Engineer: The target is the putative licABCH operon regulator from Catenibacterium.

Target sequence: MVIELEEKFKLRKAEIFATIKKYVTEANMDISDTVIDNLSIHLALSITRELSGSYIEMSSSQIEQLKQANTYQISQLIIYDLSKKYDVKISEDDICYCAMYLSNMTLLDLDFFSECDIIDQETESITLEAVQEINNRLGLNLKKNDDFYQGLSMHFYPAIQRLKNDEQLHDNVLTDKIKTENETEYKCAMILNDVVKEHYHKSFNEDELAYIALHFGTALR

Starting minibinder: SRERKKRNLFKMVGRSSDDPEMMLIVGAIADFVFQKYPDDVEEGEKEVVELVEEYKRRRPNISDEKFEEVVDHAFIAFYQLIYIYKNS

A model of the two together, with the target as the first chain:
């Protein structure tokens, strides 16, 4: 079943890519095949599965901004053509996501979203302490930098909230694989857990540790 | 940054689903597979297949519709990570 779903997805992706490429070429727009490929991935799933609106939800501000994009008119043509071809309902969100992808933009580029809303000072402090302890205990040289530290803190903050609320992850399919294939990352998560125990008198289960371990991967590689 | 774009990807995908636990696990599957096979999309696809099948095995009461959602989100997240890291 999963392999058959993947094959159907790949066929849909190729058909949608050809449609997008045709309209982009006819409009004489300089949009790379990489961008078109990325858009075709998204549309192959959302249109084929009739999940319009369940994958894509934009604020009124995001919609208004994208309606003024240079790619909006061609996106109307593309989405209308695909909706007819696959007999699916479309929304303004679908058009706007198409325009966003063709402009090579993200929701962050359009949204008033603040990174500070996700991380508090307590989480940053615990993260720094954990990195220092990891370096001391494992002989590593994990350094604070914007990408690593922000990434770790941003994923760690929700994990701490789940811990505080007794709503920890369970049944993580990756746990055994991470413990064997990402041993150093899992050890980093276990050391971080020791710091967490000292601050909160609660500890992460193995499924949470495996999730947290993934976020050390970039820094170690 | 790449980490910022990755976080926003998972927030965007999560806004299209009302099952936050599924989205966390699906995102983790994609991230794990991408870290393991950053330059081998075909091997990555095989591992995504294996992991979503394991997800189903652990949830014997999952509906076919819900499982198709899991598969869709796992592949979306995986391909979007490839895109982010090649274009950052």
């Amino acid at each position: 079943m999963v392999i058959e779903l993947e094959e159907k997805f790949k066929l849909r992706k190729a058909e949608i890519f050809a449609t997008i490429k045709k309209y982009v070429t006819e409009a004489n727009m300089d949009i790379s095949d990489t961008v078109i490929d990325n858009l075709s991935i998204h549309l192959a799933l959302s249109i084929t599965r009739e999940l319009s609106g369940s994958y894509i939800e934009m604020s009124s501000s995001q919609i208004e901004q994208l309606k003024q994009a240079n790619t909006y008119q061609i996106s109307q043509l593309i989405i209308y053509d695909l909706s007819k071809k696959y007999d699916v309902k479309i929304s303004e969100d679908d058009i706007c996501y198409c325009a966003m992808y063709l402009s090579n933009m993200t929701l962050l580029d359009l949204d008033f979203f603040s990174e500070c809303d996700i991380i508090d000072q307590e989480t940053e402090s615990i993260t720094l302490e954990a990195v220092q302890e990891i370096n001391n205990r494992l002989g590593l040289n994990l350094k604070k930098n914007d990408d690593f530290y922000q990434g770790l803190s941003m994923h760690f903050y929700p994990a701490i909230q789940r811990l505080k609320n007794d709503e920890q992850l369970h049944d993580n399919v990756l746990t055994d694989k991470i413990k064997t294939e990402n041993e150093t990352e899992y050890k980093c998560a276990m050391i971080l857990n020791d710091v967490v125990k000292e601050h909160y008198h609660k500890s992460f289960n193995e499924d949470e540790l495996a999730y947290i371990a993934l976020h050390f991967g970039t820094a170690l590689r | 940054s790449r980490e910022r774009k990755k976080r926003n990807l998972f927030k965007m995908v999560g806004r299209s689903s009302d099952d936050p636990e599924m989205m966390l696990i699906v995102g983790a599957i994609a991230d794990f597979v991408f870290q393991k096979y950053p330059d081998d999309v075909e091997e990555g696809e095989k591992e995504v297949v294996e992991l979503v099948e394991e997800y189903k095995r652990r949830r014997p009461n999952i509906s076919d519709e819900k499982f198709e959602e899991v598969v869709d989100h796992a592949f979306i997240a995986f391909y979007q990570l490839i895109y982010i890291y090649k274009n950052s």

Analyst: All structures and outcomes here are computed predictions about the interface, not measurements.

Engineer: With that binder as the template, what does Q35S do?

Analyst: Q35 hydrogen-bonds to the backbone of target L214. The mutation is predicted to be deleterious. Serine only grazes target R221 and is probably too short to reach that backbone.

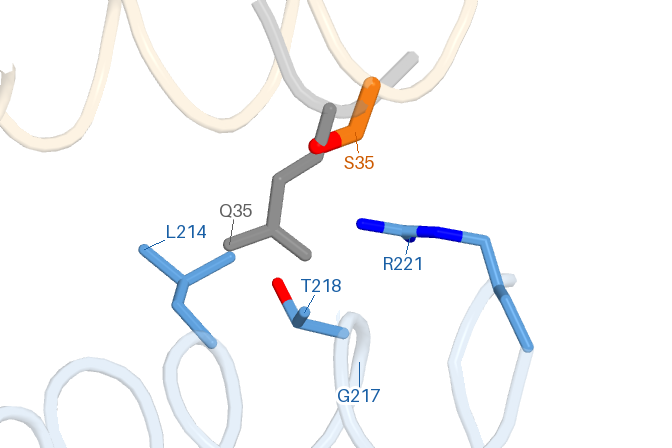
Q35S beside target L214 and R221, with the old side chain gray, the new one orange and target residues blue. Each close-up shows one of several predicted models, with close polar atoms joined by dashes; the text follows the consensus of the predictions, so the two can differ.

Engineer: What about Y83L?

Analyst: Y83 rests against target T34 and N38. The change is predicted to be neutral, so the template stays. Leucine keeps only the N38 contact, suggesting that the aromatic ring adds little.

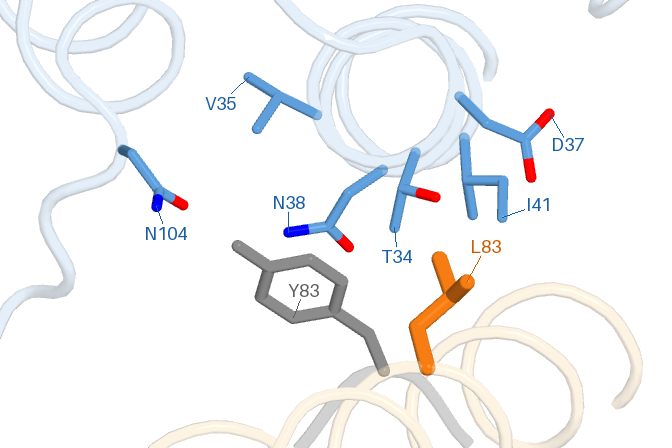
Y83L near target T34 and N38.

Engineer: And Q35R, replacing the glutamine that bonds to target L214?

Analyst: It performs like the template in silico and is not kept. Arginine preserves that bond, contacts target G217 and hydrogen-bonds to target T218. Its positive charge lies near target R221, which may cancel the gains.

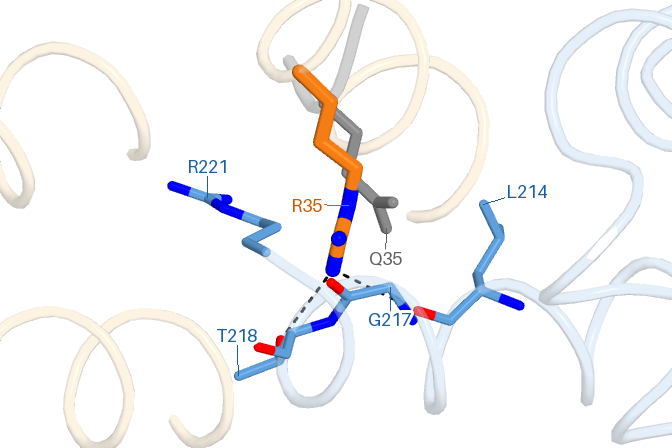
Q35R with target L214, G217, T218 and R221.

Engineer: How does I25M fare?

Analyst: I25 only brushes target H170, D171 and V173. This variant is predicted to bind better and becomes the template. Methionine settles against target N172, V173, L174 and Y211; its longer, unbranched chain probably reaches surface that isoleucine cannot.

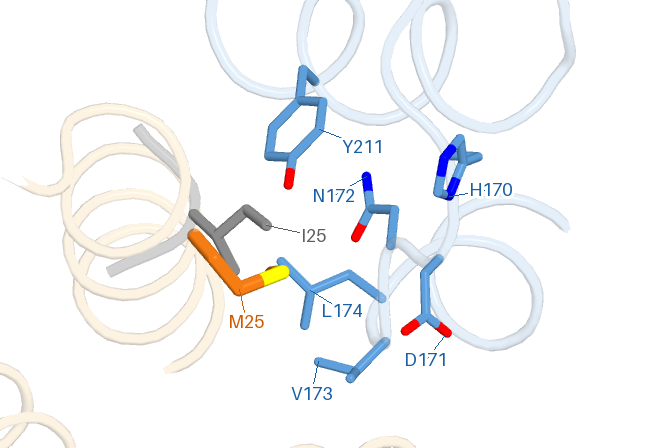
I25M among target N172, V173, L174 and Y211.

Engineer: What happens with R15K?

Analyst: R15 makes glancing contact with target S54 and Y55. Predicted binding is about the same, and arginine stays. Lysine skims target S54 and C116, so one loosely engaged positive side chain seems to substitute for another.

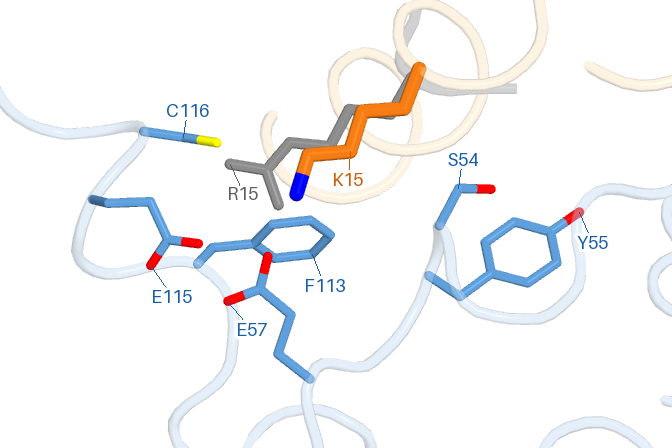
R15K near target S54, Y55 and C116.

Engineer: What does the model make of V71W?

Analyst: V71 touches target V2 and L5. The variant is about as likely to bind, by the model, so valine remains. Tryptophan keeps target L5 and exchanges V2 for E6 and F9, apparently an even trade.

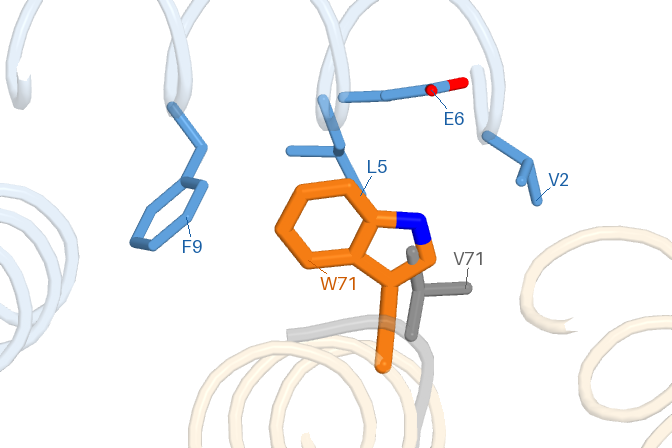
V71W with target V2, L5, E6 and F9.

Engineer: D31K reverses a charge. What follows?

Analyst: D31 hardly reaches target L214. The predicted effect is neutral, leaving the template unchanged. Lysine leans on target L214 and hydrogen-bonds to target H215, but the binder shifts and its S1, E3 and R7 lose contacts, perhaps offsetting the gain.

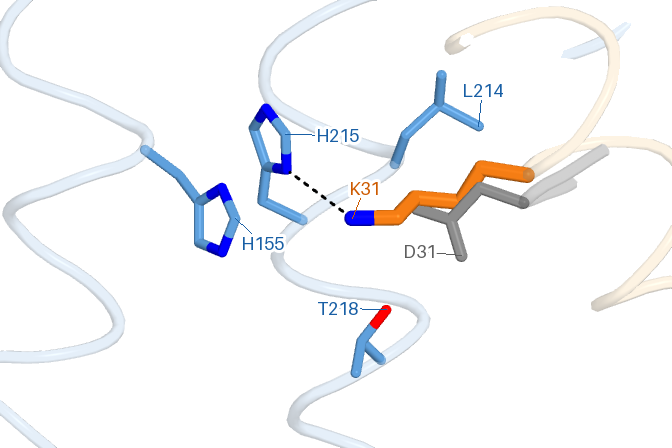
D31K beside target L214 and H215.

Engineer: And L51A?

Analyst: Binder L51 lies against target L174 and K177. The variant roughly matches the template in silico and is set aside. Alanine only grazes target V173 and L174, but binder I29 now meets target L174, which may compensate.

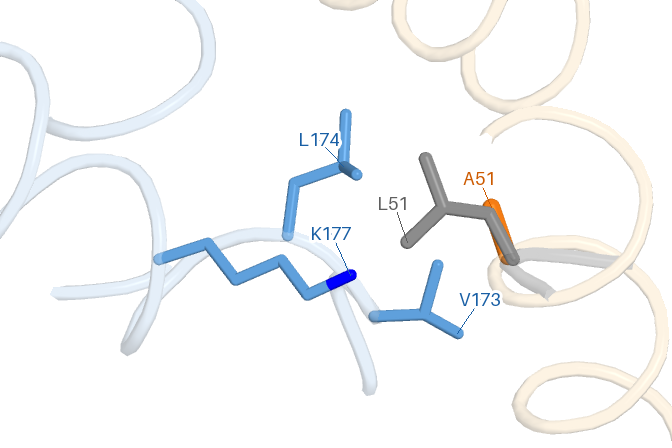
L51A near target V173, L174 and K177.

Engineer: What comes of F67L?

Analyst: F67 contacts target V2. The mutation is predicted to stabilize the complex and joins I25M in the template. Leucine touches both V2 and L5 on the target, and may fit that helix better than a rigid ring. Binder K5 also gains a salt bridge to target D109, so the benefit need not be wholly local.

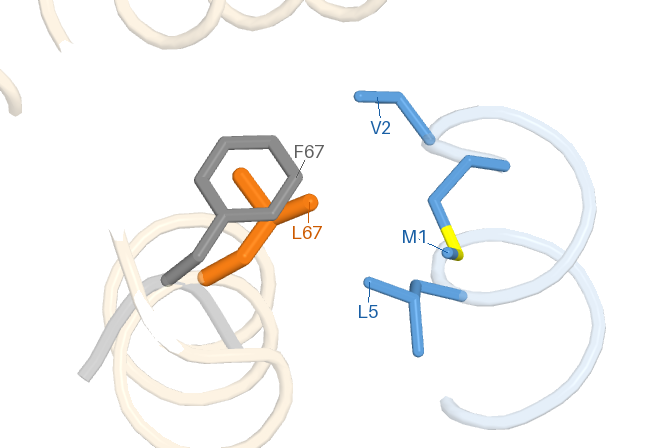
F67L with target M1, V2 and L5.

Engineer: How about R15V?

Analyst: In this template, R15 rests on target F113. The model sees little difference, so arginine is retained. Valine meets target Y55 and I56, while binder S1, K5 and R7 lose polar contacts; these changes may balance.

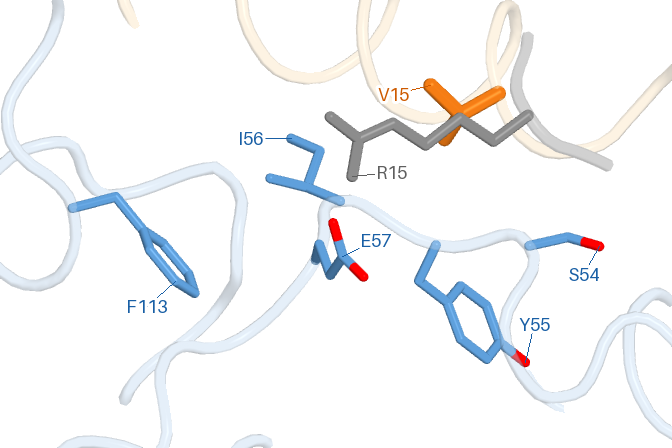
R15V near target Y55, I56 and F113.

Engineer: What does G14M do?

Analyst: G14 has no consistent contact with the target. This variant outperforms the template in silico, and the mutation is carried forward. Methionine merely brushes target C116, which does not explain the result. The effect may be indirect: methionine favors helices more than glycine does, and along the same binder helix R7 gains a salt bridge to target D147 while N8 engages target L110 and F112.

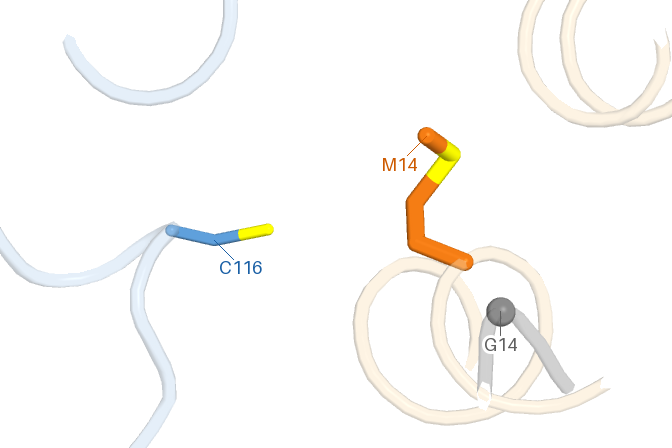
G14M beside target C116.

Engineer: And H73V?

Analyst: H73 sits against target L45. The swap is predicted to be neutral and is not adopted. Valine touches the same leucine, so that contact seems not to require histidine.

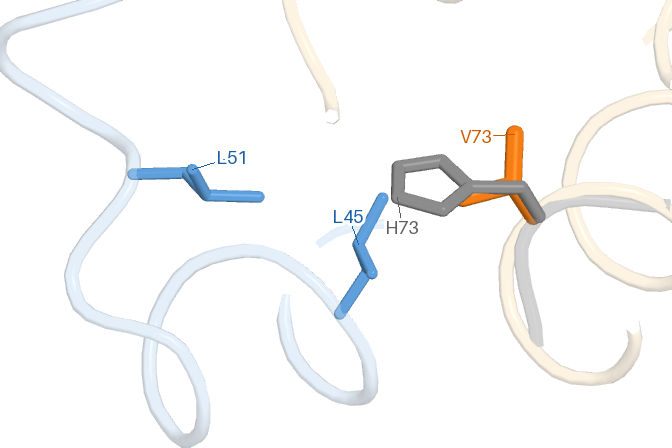
H73V with target L45 and L51.

Engineer: How does H73M compare, at that same contact with target L45?

Analyst: Computed binding stays level with the template, which keeps its histidine. Methionine also meets target L45, suggesting that several shapes serve equally well here.

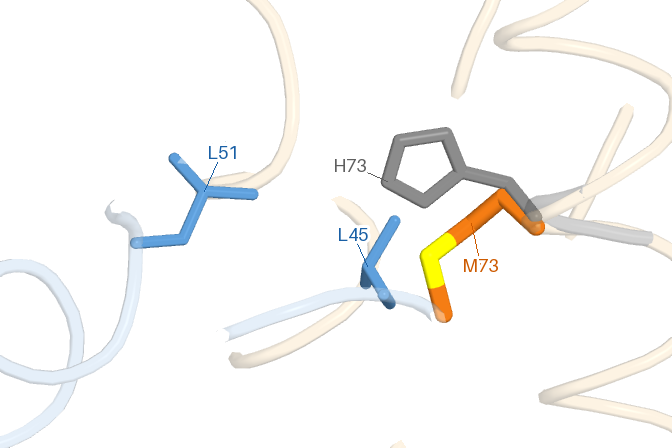
H73M with target L45 and L51.

Engineer: What about L67Y?

Analyst: L67 nestles against target V2 and L5. The variant is predicted to bind worse, so leucine stays. Tyrosine finds no lasting target contact, and binder R4 and N8 lose interactions elsewhere. Together with the phenylalanine comparison, this suggests that the site prefers an aliphatic side chain to an aromatic one.

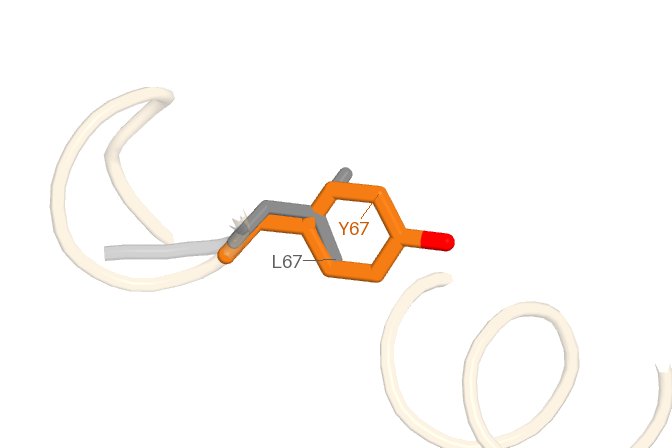
L67Y with the old binder overlaid on the new pose and no target residue near enough to draw.

Engineer: How does V52E fare?

Analyst: V52 touches target V2. This variant underperforms in silico and is dropped. Glutamate still reaches that valine, but holding a charge against a nonpolar side chain probably costs hydration without offering a partner in return.

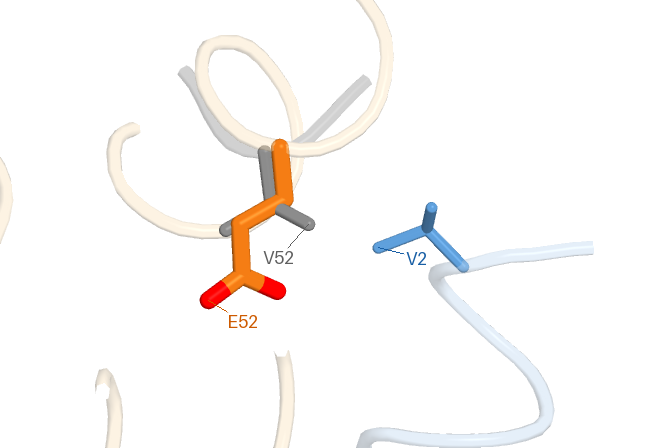
V52E beside target V2.

Engineer: And D72L?

Analyst: D72 contacts target F9 and forms salt bridges with target R12 and R49. The mutation is predicted to destabilize the complex, so aspartate remains. Leucine touches target F9 and T48, which apparently cannot repay the loss of both bridges.

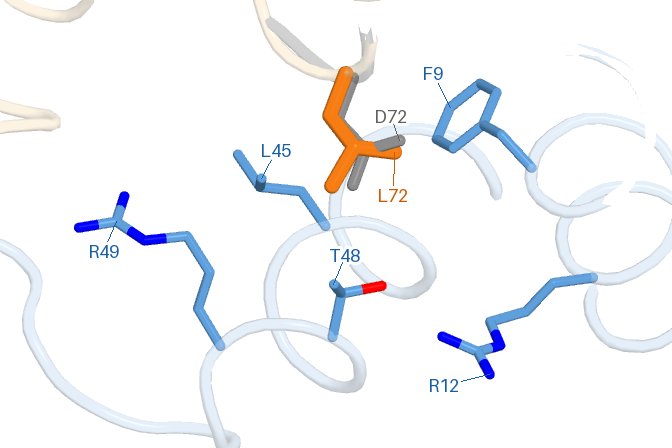
D72L among target F9, R12, T48 and R49.

Engineer: Which design comes out best overall?

Analyst: G14M/I25M/F67L, which is predicted to bind far better than the starting design.

Final sequence: SRERKKRNLFKMVMRSSDDPEMMLMVGAIADFVFQKYPDDVEEGEKEVVELVEEYKRRRPNISDEKLEEVVDHAFIAFYQLIYIYKNS

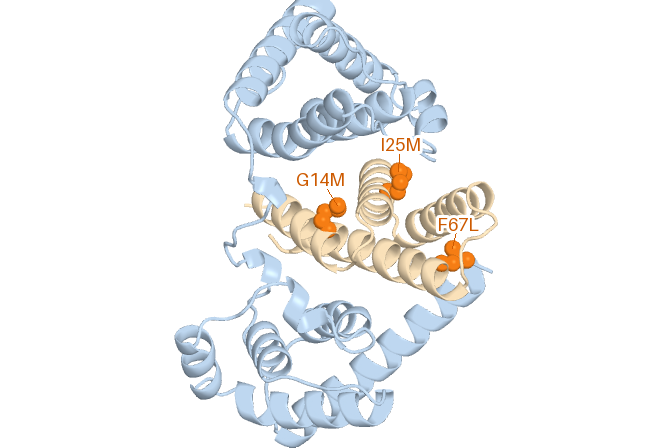
The final complex, with the target pale blue, the binder pale orange and the G14M/I25M/F67L side chains as orange spheres.

Engineer: What does this target want from a binder?

Analyst: The predictions favor nonpolar side chains of suitable shape at two patches. Methionine at binder position 25 reaches the target around N172 and L174, while leucine at 67 and valine at 52 meet the target's N-terminal helix around V2. They also favor aspartate at 72, facing target R12 and R49, and a hydrogen-bond donor at 35 long enough to reach the backbone of target L214. Methionine is preferred to glycine at 14, possibly because it supports the binder's first helix.

Binder R7, N8, F32, F75 and I76 also carry much of the modelled interface, though no variant tests them. Binder positions 15, 31, 51, 71, 73 and 83 tolerate the mutations tried without clear gain, even where new contacts form. The predictions argue against a short serine at 35, a negative charge at 52, an aromatic ring at 67, and trading the salt bridges at 72 for nonpolar contact.